# Reading a nanobody interface with a bacteriocin immunity protein

The target, a bacteriocin immunity protein from Streptococcus: MKNKDDHILDRVYNLILDPKISERERQLLVTFKEQVGKGAYFDRELAILSKGLQDLAIKNLQGEAGLSDDMKLFYQDISALSARKHAFRMGIANLGRL

The starting binder, a nanobody: QVQLVESGGGSAQPGGSLRLSCAVSGSTSDIFMLGWFRQAPGKQRELVARIFDDGDRTNYADSVKGRFTISRDNGWNTVYLQSNSLKPEDSAVYYCNVLSLRPETATLDDYWGQGTQVTVSS

Here is the predicted structure of the unmutated complex.
Amino acid sequence: MKNKDDHILDRVYNLILDPKISERERQLLVTFKEQVGKGAYFDRELAILSKGLQDLAIKNLQGEAGLSDDMKLFYQDISALSARKHAFRMGIANLGRL
Amino acid sequence: QVQLVESGGGSAQPGGSLRLSCAVSGSTSDIFMLGWFRQAPGKQRELVARIFDDGDRTNYADSVKGRFTISRDNGWNTVYLQSNSLKPEDSAVYYCNVLSLRPETATLDDYWGQGTQVTVSS
């Protein structure tokens, strides 16, 4: 049974192959894959990846090309995970939001 | 920059086995993925199996799961597709494909073999 980190890596490997993603998106995924492969701390590298994708999502809100459709779903999943981990560490679960 | 030579194709009976080989030469250090694809007459080329550069991650088409196994021999020198429990619908030309990934530009370069015919009698 694969753990959650391995499931995320599976999605990253498949997204790198996706011809519909941009070169910027692929660079972010490749950097993540290579850092984790070198033994960098997974959660730190995931946060860096999430931040890079956030910058692209801001372009979408401005009406510019940013996140591709396939990357939007991935970004939503990892962004929700990062926000949940941050709220848990800060003990802010009683704010009544996820 | 990468050269691919397939072998091991041929004729088989239903329920039989074939072992396809892809001999890989040239610059192999940037290989991200090696895949086996197949194309039957009148159909689009489809992925059969692939193996990634970590040596463990693999994907299989649903139609071959449990019957086909992709593996590699010490790095990228030879990659195999062990094809068991063959069916007439597995008849196709099988192609070896390599994707190389330049890390600094995230550029994918693909390479294809010439293909090897697999024919499973009905």
């Amino acid at each position: 049974m694969k753990n959650k980190d391995d499931h995320i890596l599976d999605r990253v490997y498949n997204l790198i192959l996706d011809p519909k993603i941009s070169e910027r998106e692929r660079q972010l995924l490749v950097t993540f894959k290579e850092q984790v492969g070198k033994g960098a701390y997974f959660d730190r590298e995931l946060a860096i990846l999430s931040k890079g994708l956030q910058d692209l999502a801001i372009k979408n809100l401005q009406g510019e090309a940013g996140l591709s459709d396939d990357m939007k779903l991935f970004y939503q999943d990892i962004s929700a995970l990062s926000a949940r981990k941050h709220a848990f560490r800060m003990g802010i679960a009683n704010l009544g939001r996820l | 920059q990468v050269q691919l030579v397939e072998s091991g194709g041929g004729s088989a009976q239903p329920g039989g086995s074939l072992r396809l080989s892809c001999a890989v030469s040239g610059s192999t250090s940037d290989i991200f993925m090696l895949g086996w694809f197949r194309q039957a007459p009148g159909k689009q080329r489809e992925l059969v199996a692939r193996i990634f550069d970590d040596g463990d991650r693999t994907n299989y088409a649903d139609s071959v799961k449990g019957r086909f196994t992709i593996s590699r021999d010490n790095g990228w020198n030879t990659v195999y597709l062990q094809s068991n429990s063959l069916k007439p619908e597995d008849s196709a030309v099988y192609y070896c494909n390599v994707l190389s990934l330049r890390p600094e530009t995230a550029t994918l370069d693909d390479y294809w073999g010439q293909g090897t015919q697999v024919t499973v009698s009905s």

The site is mostly helical. Target Tyr13, Ile16, Leu17 and Val30 offer a largely hydrophobic surface, bordered by polar residues including Asp6, Asp10, Asn14, Arg26, Gln27 and Lys33. The binder meets it with three loops, CDR1, CDR2 and CDR3. Numbering runs sequentially along each chain and follows no antibody scheme.

All structures and binding effects here are computed, not measured. Each mutant is made from, and compared with, the parent sequence, meaning the best design so far.

## 1. Positions 53 and 57

In CDR2, Asp53 hydrogen-bonds to target Tyr13 and pairs with Lys33, while binder Arg57 forms salt bridges with target Asp6 and Asp10. Is predicted binding worse or better with asparagine in place of both?

Far worse. The mutant cannot be placed reliably on the target. Asparagine is uncharged, so losing the salt bridges is a likely cause.

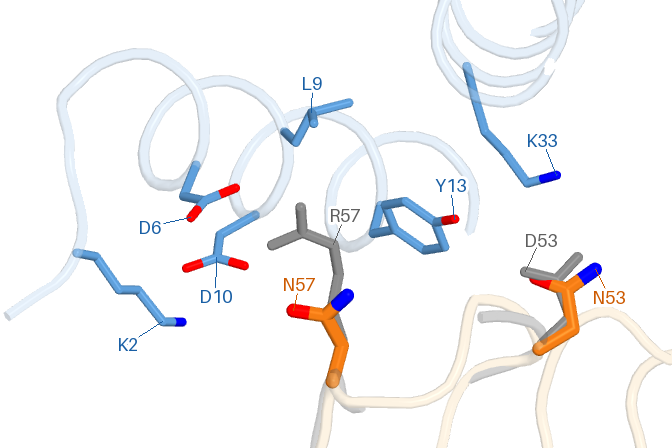
Asparagine in place of Asp53 and Arg57, overlaid on the parent's pose near target Asp6, Asp10, Tyr13 and Lys33, with old side chains gray, new ones orange and target residues blue. Throughout, dashed lines are the polar contacts of just the one model drawn; the discussion ignores those that don't recur across predictions.

## 2. Positions 54 and 108

Binder Asp54 grazes target Tyr13, and Leu108 in CDR3 rests against target Arg26. Does tryptophan in place of Asp54, with glutamate in place of Leu108, hurt or help modelled binding?

It hurts badly, leaving no dependable binding geometry. Glutamate might seem a natural partner for arginine, but its charge may sit poorly beside the hydrophobic patch, or the tryptophan may be too bulky.

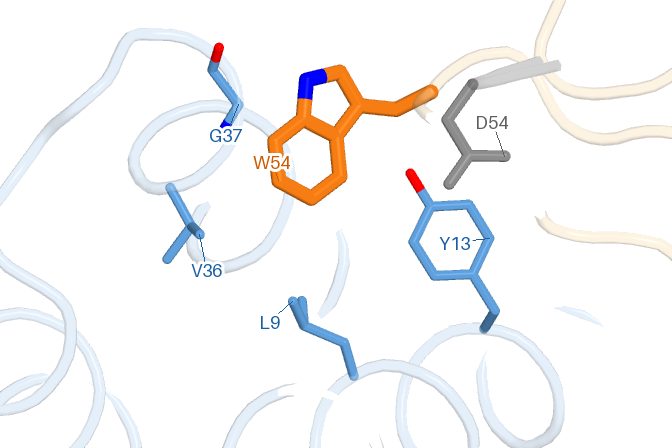
Tryptophan in place of Asp54, with target Leu9, Tyr13, Val36 and Gly37.

## 3. Positions 52 and 106

Binder Phe52 lies against target Tyr13 and Leu17, and binder Ala106 against target Arg26 and Gln27. What is the verdict on tyrosine in place of Phe52 and proline in place of Ala106?

Strongly detrimental in the prediction, with no convincing complex. Burying a hydroxyl could be costly, as could restricting the CDR3 backbone.

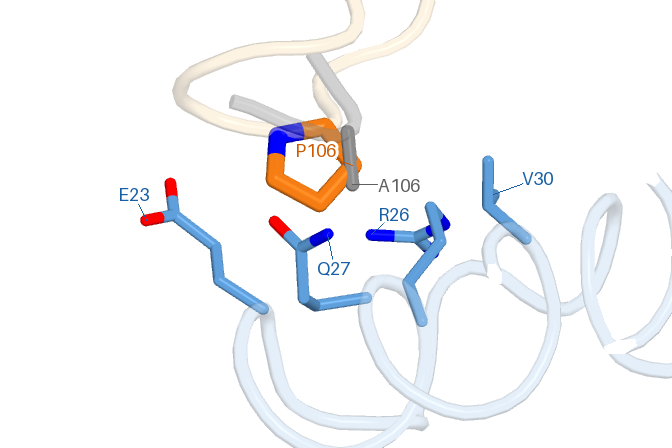
Proline in place of Ala106, with target Glu23, Arg26, Gln27 and Val30.

## 4. Positions 32 and 53

Phe32 in CDR1 touches target Tyr13, Ile16, Leu17 and Lys33, sharing Tyr13 and Lys33 with binder Asp53. True or false: with isoleucine in place of Phe32 and serine in place of Asp53, predicted binding falls below that of the parent sequence?

True, by a wide margin. The binder's placement becomes uncertain, plausibly because a broad ring and a neighboring salt bridge disappear together.

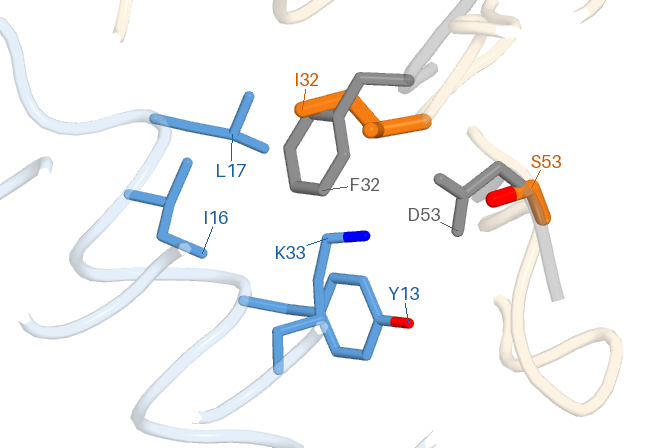
Isoleucine in place of Phe32 and serine in place of Asp53, with target Tyr13, Ile16, Leu17 and Lys33.

## 5. Positions 50 and 106

Binder Arg50 hydrogen-bonds to target Asn14 and leans on Leu17; binder Ala106 meets target Arg26 and Gln27. Is computed binding worse or better with isoleucine in place of Arg50 and glutamine in place of Ala106?

Much worse, and no clear arrangement emerges. Isoleucine's side chain cannot hydrogen-bond, and glutamine may need more room than the target helix allows.

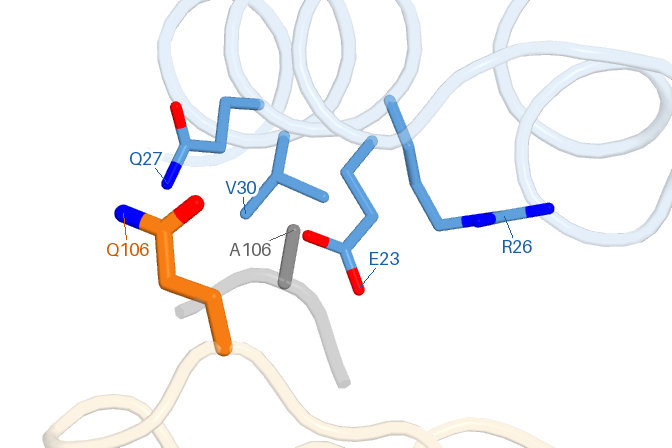
Glutamine in place of Ala106, overlaid on the parent's pose near target Arg26, Gln27 and Val30.

## 6. Positions 31 and 101

Binder Ile31 has no lasting target contact, while Leu101 in CDR3 touches target Val30. Does leucine in place of Ile31, with isoleucine in place of Leu101, hurt or help predicted binding?

It helps, and both mutations enter the parent sequence. Leu31 stays off the target, Ile101 keeps the Val30 contact, and the backbone of binder Glu104 gains a hydrogen bond to target Gln27. Changing the branching while keeping the hydrophobicity may let CDR3 settle more favorably.

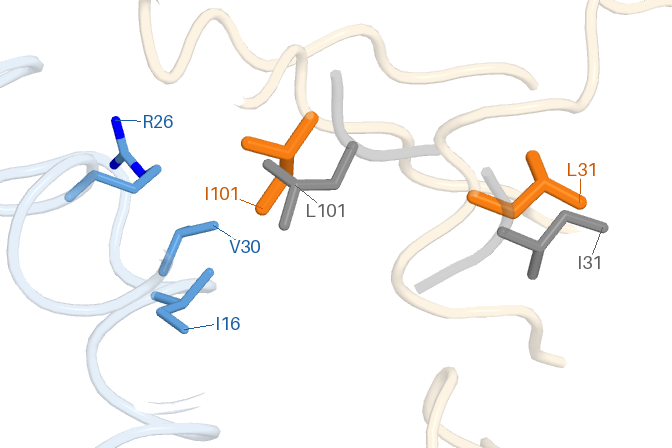
Isoleucine in place of Leu101 and leucine in place of Ile31, with target Ile16, Arg26 and Val30.

## 7. Positions 52 and 101

Binder Phe52 covers target Tyr13 and Leu17, and the new Ile101 meets target Val30. What is the verdict on valine in place of Phe52 and phenylalanine in place of Ile101?

Severely detrimental to modelled binding, with no trustworthy docking. Both positions remain hydrophobic, which suggests that size and shape matter too.

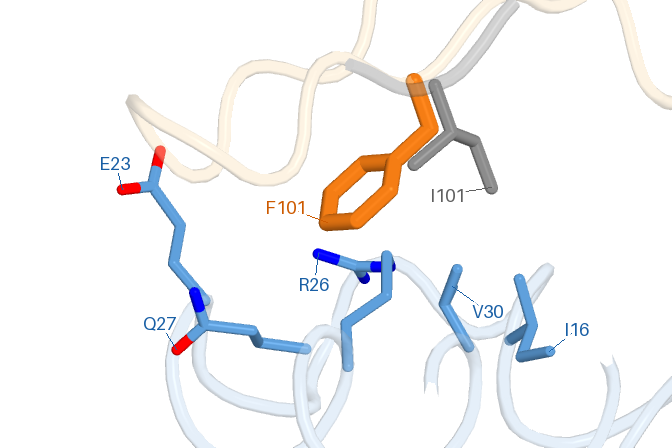
Phenylalanine in place of Ile101, overlaid on the parent's pose near target Ile16, Arg26 and Val30.

## 8. Positions 99 and 100

In CDR3, Leu99 only brushes target Leu17, and Ser100 makes no consistent contact. True or false: with glycine in place of Leu99 and phenylalanine in place of Ser100, the binder is expected to bind less well than the parent sequence?

False; predicted binding improves, and both mutations are kept. Neither new residue steadily touches the target, but binder Ile101 now reaches target Ile16, while binder Leu108 leaves target Arg26 and lies against Leu17. The benefit may come indirectly from a reshaped loop.

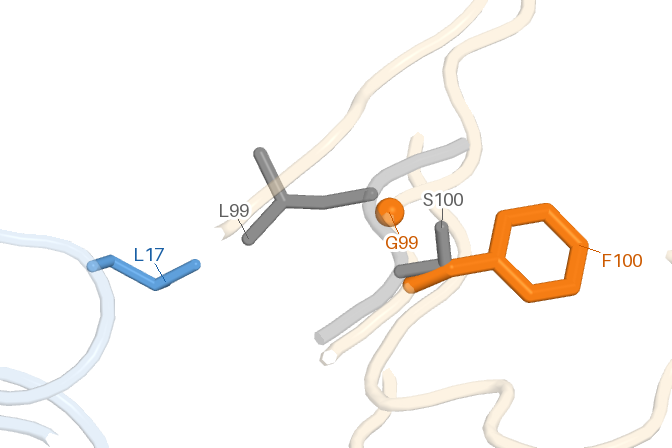
Glycine in place of Leu99 and phenylalanine in place of Ser100, with target Leu17.

## 9. Positions 32 and 105

Binder Phe32 spans target Tyr13, Ile16, Leu17 and Lys33, and binder Thr105 skims target Glu23. Is predicted binding worse or better with leucine in place of Phe32 and proline in place of Thr105?

Worse. Leu32 misses target Ile16, although Pro105 settles against Glu23, and binder Asp53 and Leu108 regain target Tyr13 and Arg26 respectively. Losing the ring may outweigh those gains.

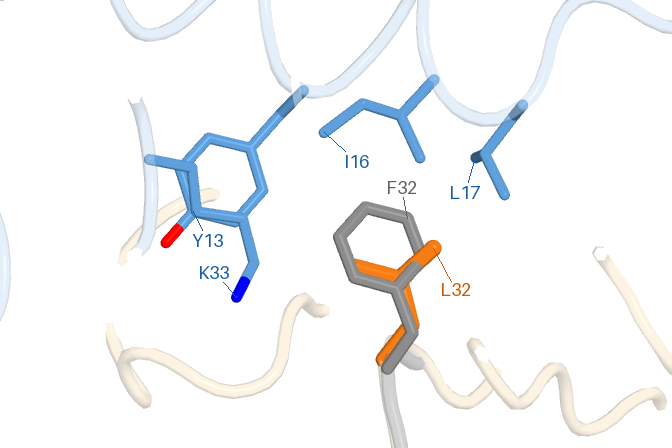
Leucine in place of Phe32, with target Tyr13, Ile16, Leu17 and Lys33.

## 10. Positions 59 and 101

Binder Asn59 lightly touches target Asn14, and binder Ile101 bridges target Ile16 and Val30. Does serine in place of Asn59, with proline in place of Ile101, hurt or help computed binding?

It hurts greatly, and the complex is poorly defined. Proline probably lacks isoleucine's reach and may distort the loop, though serine could contribute too.

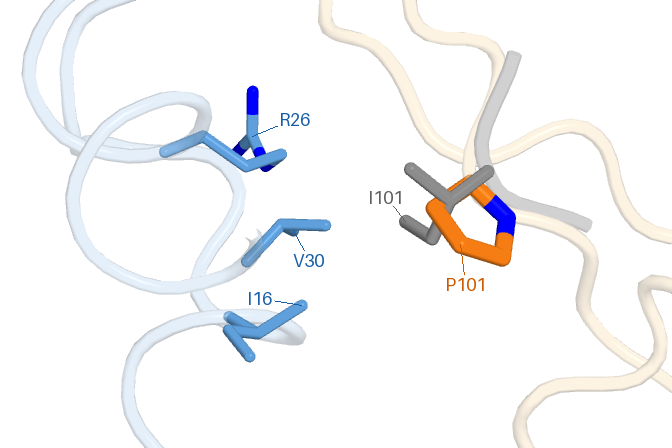
Proline in place of Ile101, with target Ile16, Arg26 and Val30.

## 11. Positions 106 and 108

Binder Ala106 sits against target Arg26 and Gln27, and binder Leu108 against target Leu17. What is the verdict on proline in place of Ala106 and alanine in place of Leu108?

Highly detrimental to predicted binding, with no reliable placement. Proline may strain CDR3 just as alanine removes much of a hydrophobic contact.

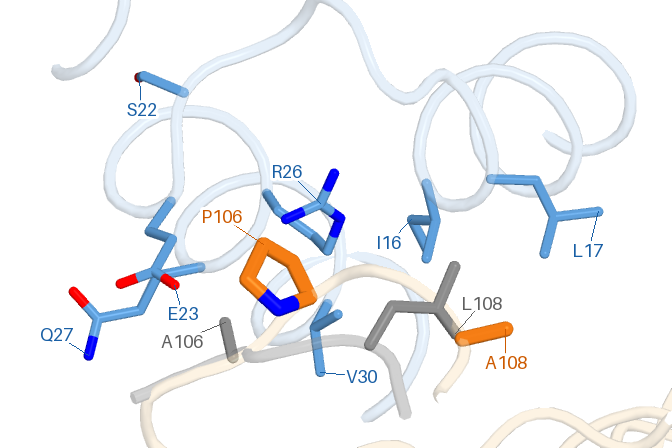
Proline in place of Ala106 and alanine in place of Leu108, overlaid on the parent's pose near target Leu17, Arg26 and Gln27.

## 12. Positions 106 and 108

Binder Ala106 still meets target Arg26 and Gln27, and binder Leu108 target Leu17. True or false: with leucine in place of Ala106 and methionine in place of Leu108, modelled binding falls short of the parent sequence?

True; it is expected to bind less well. Leu106 keeps only Gln27, Met108 merely grazes target Ile16 and Leu17, and binder Thr107 loses a hydrogen bond to target Glu23. The new side chains may lift the loop away.

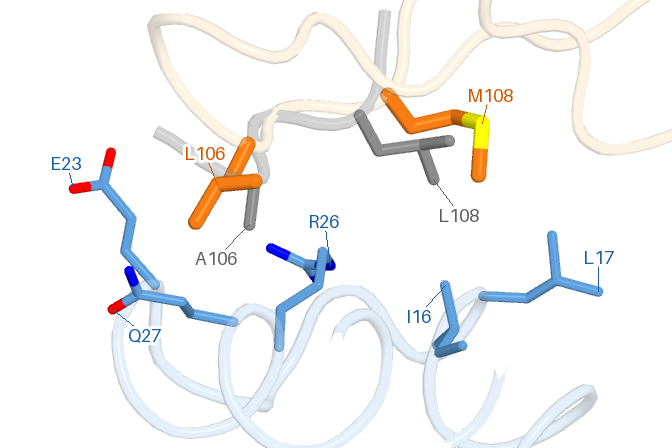
Leucine in place of Ala106 and methionine in place of Leu108, with target Ile16, Leu17, Glu23, Arg26 and Gln27.

## 13. Positions 50 and 57

Binder Arg50 touches target Leu17; binder Arg57 pairs with target Asp6 and Asp10 and lies along Leu9 and Tyr13. Is predicted binding worse or better with threonine in place of Arg50 and asparagine in place of Arg57?

Far worse, with no settled orientation. Short, neutral side chains probably replace neither arginine's packing nor its attraction to the aspartates.

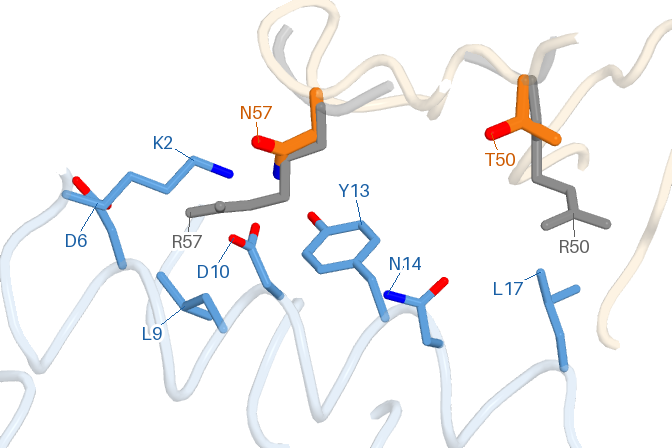
Threonine in place of Arg50 and asparagine in place of Arg57, overlaid on the parent's pose near target Asp6, Asp10, Tyr13 and Leu17.

## 14. Positions 54 and 108

Binder Asp54 now rests on target Tyr13, and binder Leu108 on target Leu17. Does leucine in place of Asp54, with tryptophan in place of Leu108, hurt or help modelled binding?

It hurts severely. Leu54 reaches target Leu9, Tyr13 and Gly37, but Trp108 finds no steady contact, and binder Ile101 and Thr107 lose target Ile16 and Glu23 respectively. A large ring unsettling CDR3 may cost more than CDR2 gains.

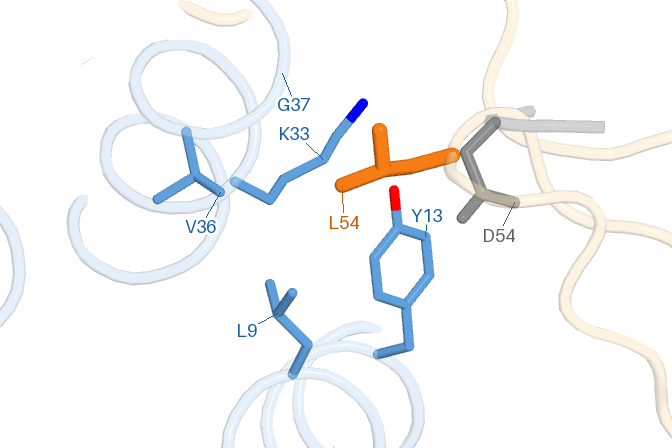
Leucine in place of Asp54, with target Leu9, Tyr13 and Gly37.

## 15. Positions 103 and 110

Neither Pro103 nor Asp110 in CDR3 consistently touches the target. What is the verdict on glycine in place of Pro103 and asparagine in place of Asp110?

Beneficial in the prediction, so both join the parent sequence. They remain off the interface, but binder Ala106 adds target Val30 and binder Leu108 regains target Arg26, while binder Thr107 loses its bond to target Glu23. A freer backbone or the removal of a charge may let the loop fit more closely.

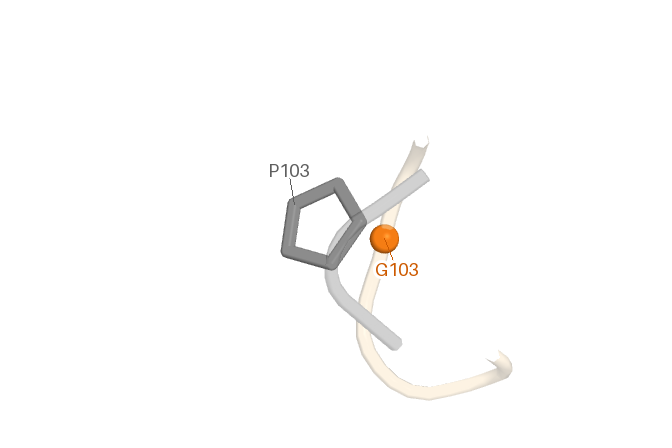
Glycine in place of Pro103, with no target residue near enough to draw.

## 16. Positions 50 and 108

Binder Arg50 contacts target Leu17, and binder Leu108 nestles among target Ile16, Leu17 and Arg26. True or false: with serine in place of Arg50 and lysine in place of Leu108, predicted binding drops below that of the parent sequence?

True, and steeply, leaving no credible complex. Lysine would bring positive charge to hydrophobic residues and an arginine, while serine is probably too short to reach Leu17.

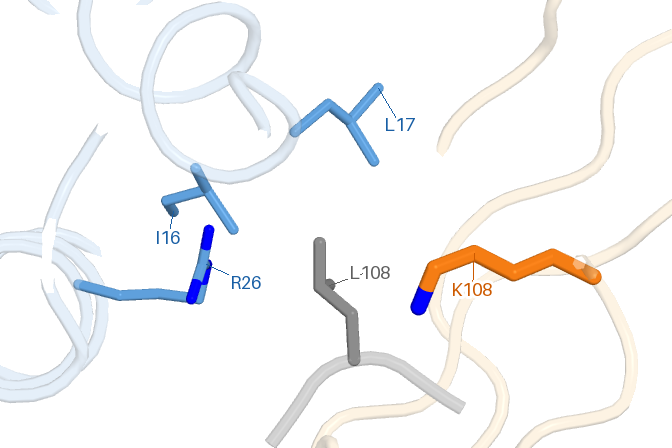
Lysine in place of Leu108, overlaid on the parent's pose near target Ile16, Leu17 and Arg26.

## 17. Positions 54 and 59

Binder Asp54 lies against target Tyr13, and binder Asn59 now hydrogen-bonds to target Asn14. Is computed binding worse or better with glycine in place of Asp54 and arginine in place of Asn59?

Much worse. Gly54 has no lasting contact, and Arg59 touches Asn14 without the hydrogen bond. Either loss could weaken the grip of CDR2.

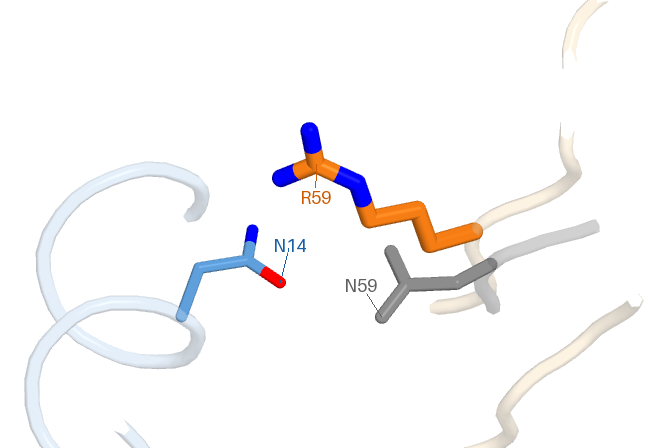
Arginine in place of Asn59, with target Asn14.

## 18. Positions 57 and 106

Binder Arg57 pairs with target Asp6 and Asp10 but sits near the target's positive Lys2. Binder Ala106 touches target Arg26, Gln27 and Val30. Does asparagine in place of Arg57, with aspartate in place of Ala106, hurt or help predicted binding?

It hurts greatly, and the binding geometry becomes doubtful. Any relief from repulsion probably cannot repay the lost salt bridges, and aspartate may sit poorly against Val30.

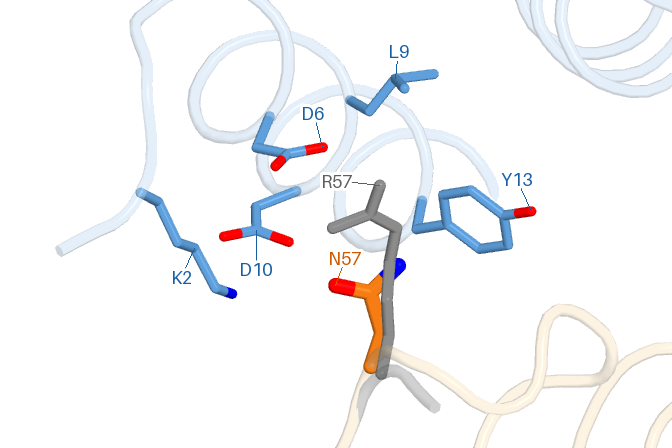
Asparagine in place of Arg57, overlaid on the parent's pose near target Lys2, Asp6 and Asp10.

## 19. Positions 32 and 106

Binder Phe32 covers target Tyr13, Ile16, Leu17 and Lys33; binder Ala106 meets target Arg26, Gln27 and Val30. What is the verdict on leucine in place of Phe32 and isoleucine in place of Ala106?

Strongly detrimental to modelled binding, despite hydrogen bonds regained in CDR2. Leu32 loses Ile16 and Lys33. Ile106 keeps alanine's partners, but binder Glu104 loses its backbone bond to Gln27. Thinner packing in CDR1 and crowding in CDR3 may both contribute.

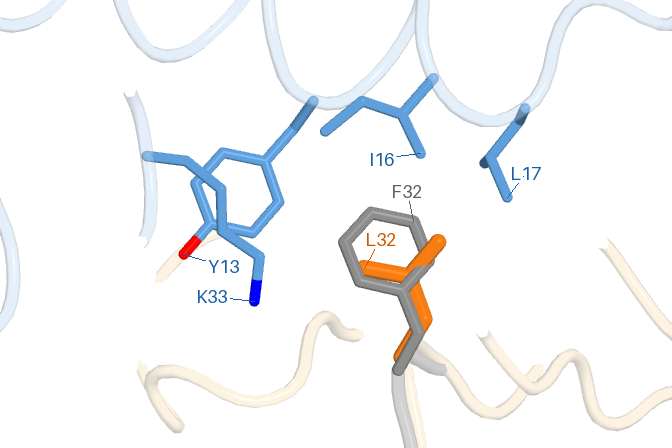
Leucine in place of Phe32, with target Tyr13, Ile16, Leu17 and Lys33.

## What this target wants from a binder

The best design overall is mutant 15: QVQLVESGGGSAQPGGSLRLSCAVSGSTSDLFMLGWFRQAPGKQRELVARIFDDGDRTNYADSVKGRFTISRDNGWNTVYLQSNSLKPEDSAVYYCNVGFIRGETATLDNYWGQGTQVTVSS

It carries Leu31, Gly99, Phe100, Ile101, Gly103 and Asn110. Its predicted binding is far better than that of the starting binder, with moderate confidence in the modelled interface.

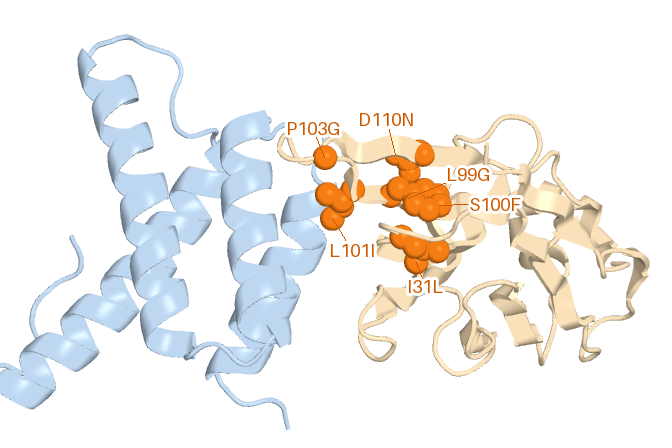
The final complex, with the target pale blue, the binder pale orange and side chains that differ from the start as orange spheres.

Because mutations come in pairs, preferences at single positions are inferences. The predictions favor phenylalanine at binder positions 32 and 52 over target Tyr13 and Leu17, supported by binder Met33 and Arg50. Around that core they favor matched polar partners: binder Arg57 for target Asp6 and Asp10, binder Asp53 for target Lys33, and binder Asn59 for target Asn14, with binder Asp54 resting on target Tyr13.

In CDR3, they favor isoleucine at 101 against target Ile16 and Val30, a small alanine at 106 against target Arg26, Gln27 and Val30, and leucine at 108 against target Ile16, Leu17 and Arg26. They disfavor mutants that shrink the core rings, remove the salt bridges, put proline at 101 or 106, enlarge 106, or give 108 a charge or a different shape. The predicted gains come from preserving the chemistry of the main contacts while adjusting the loop residues around them.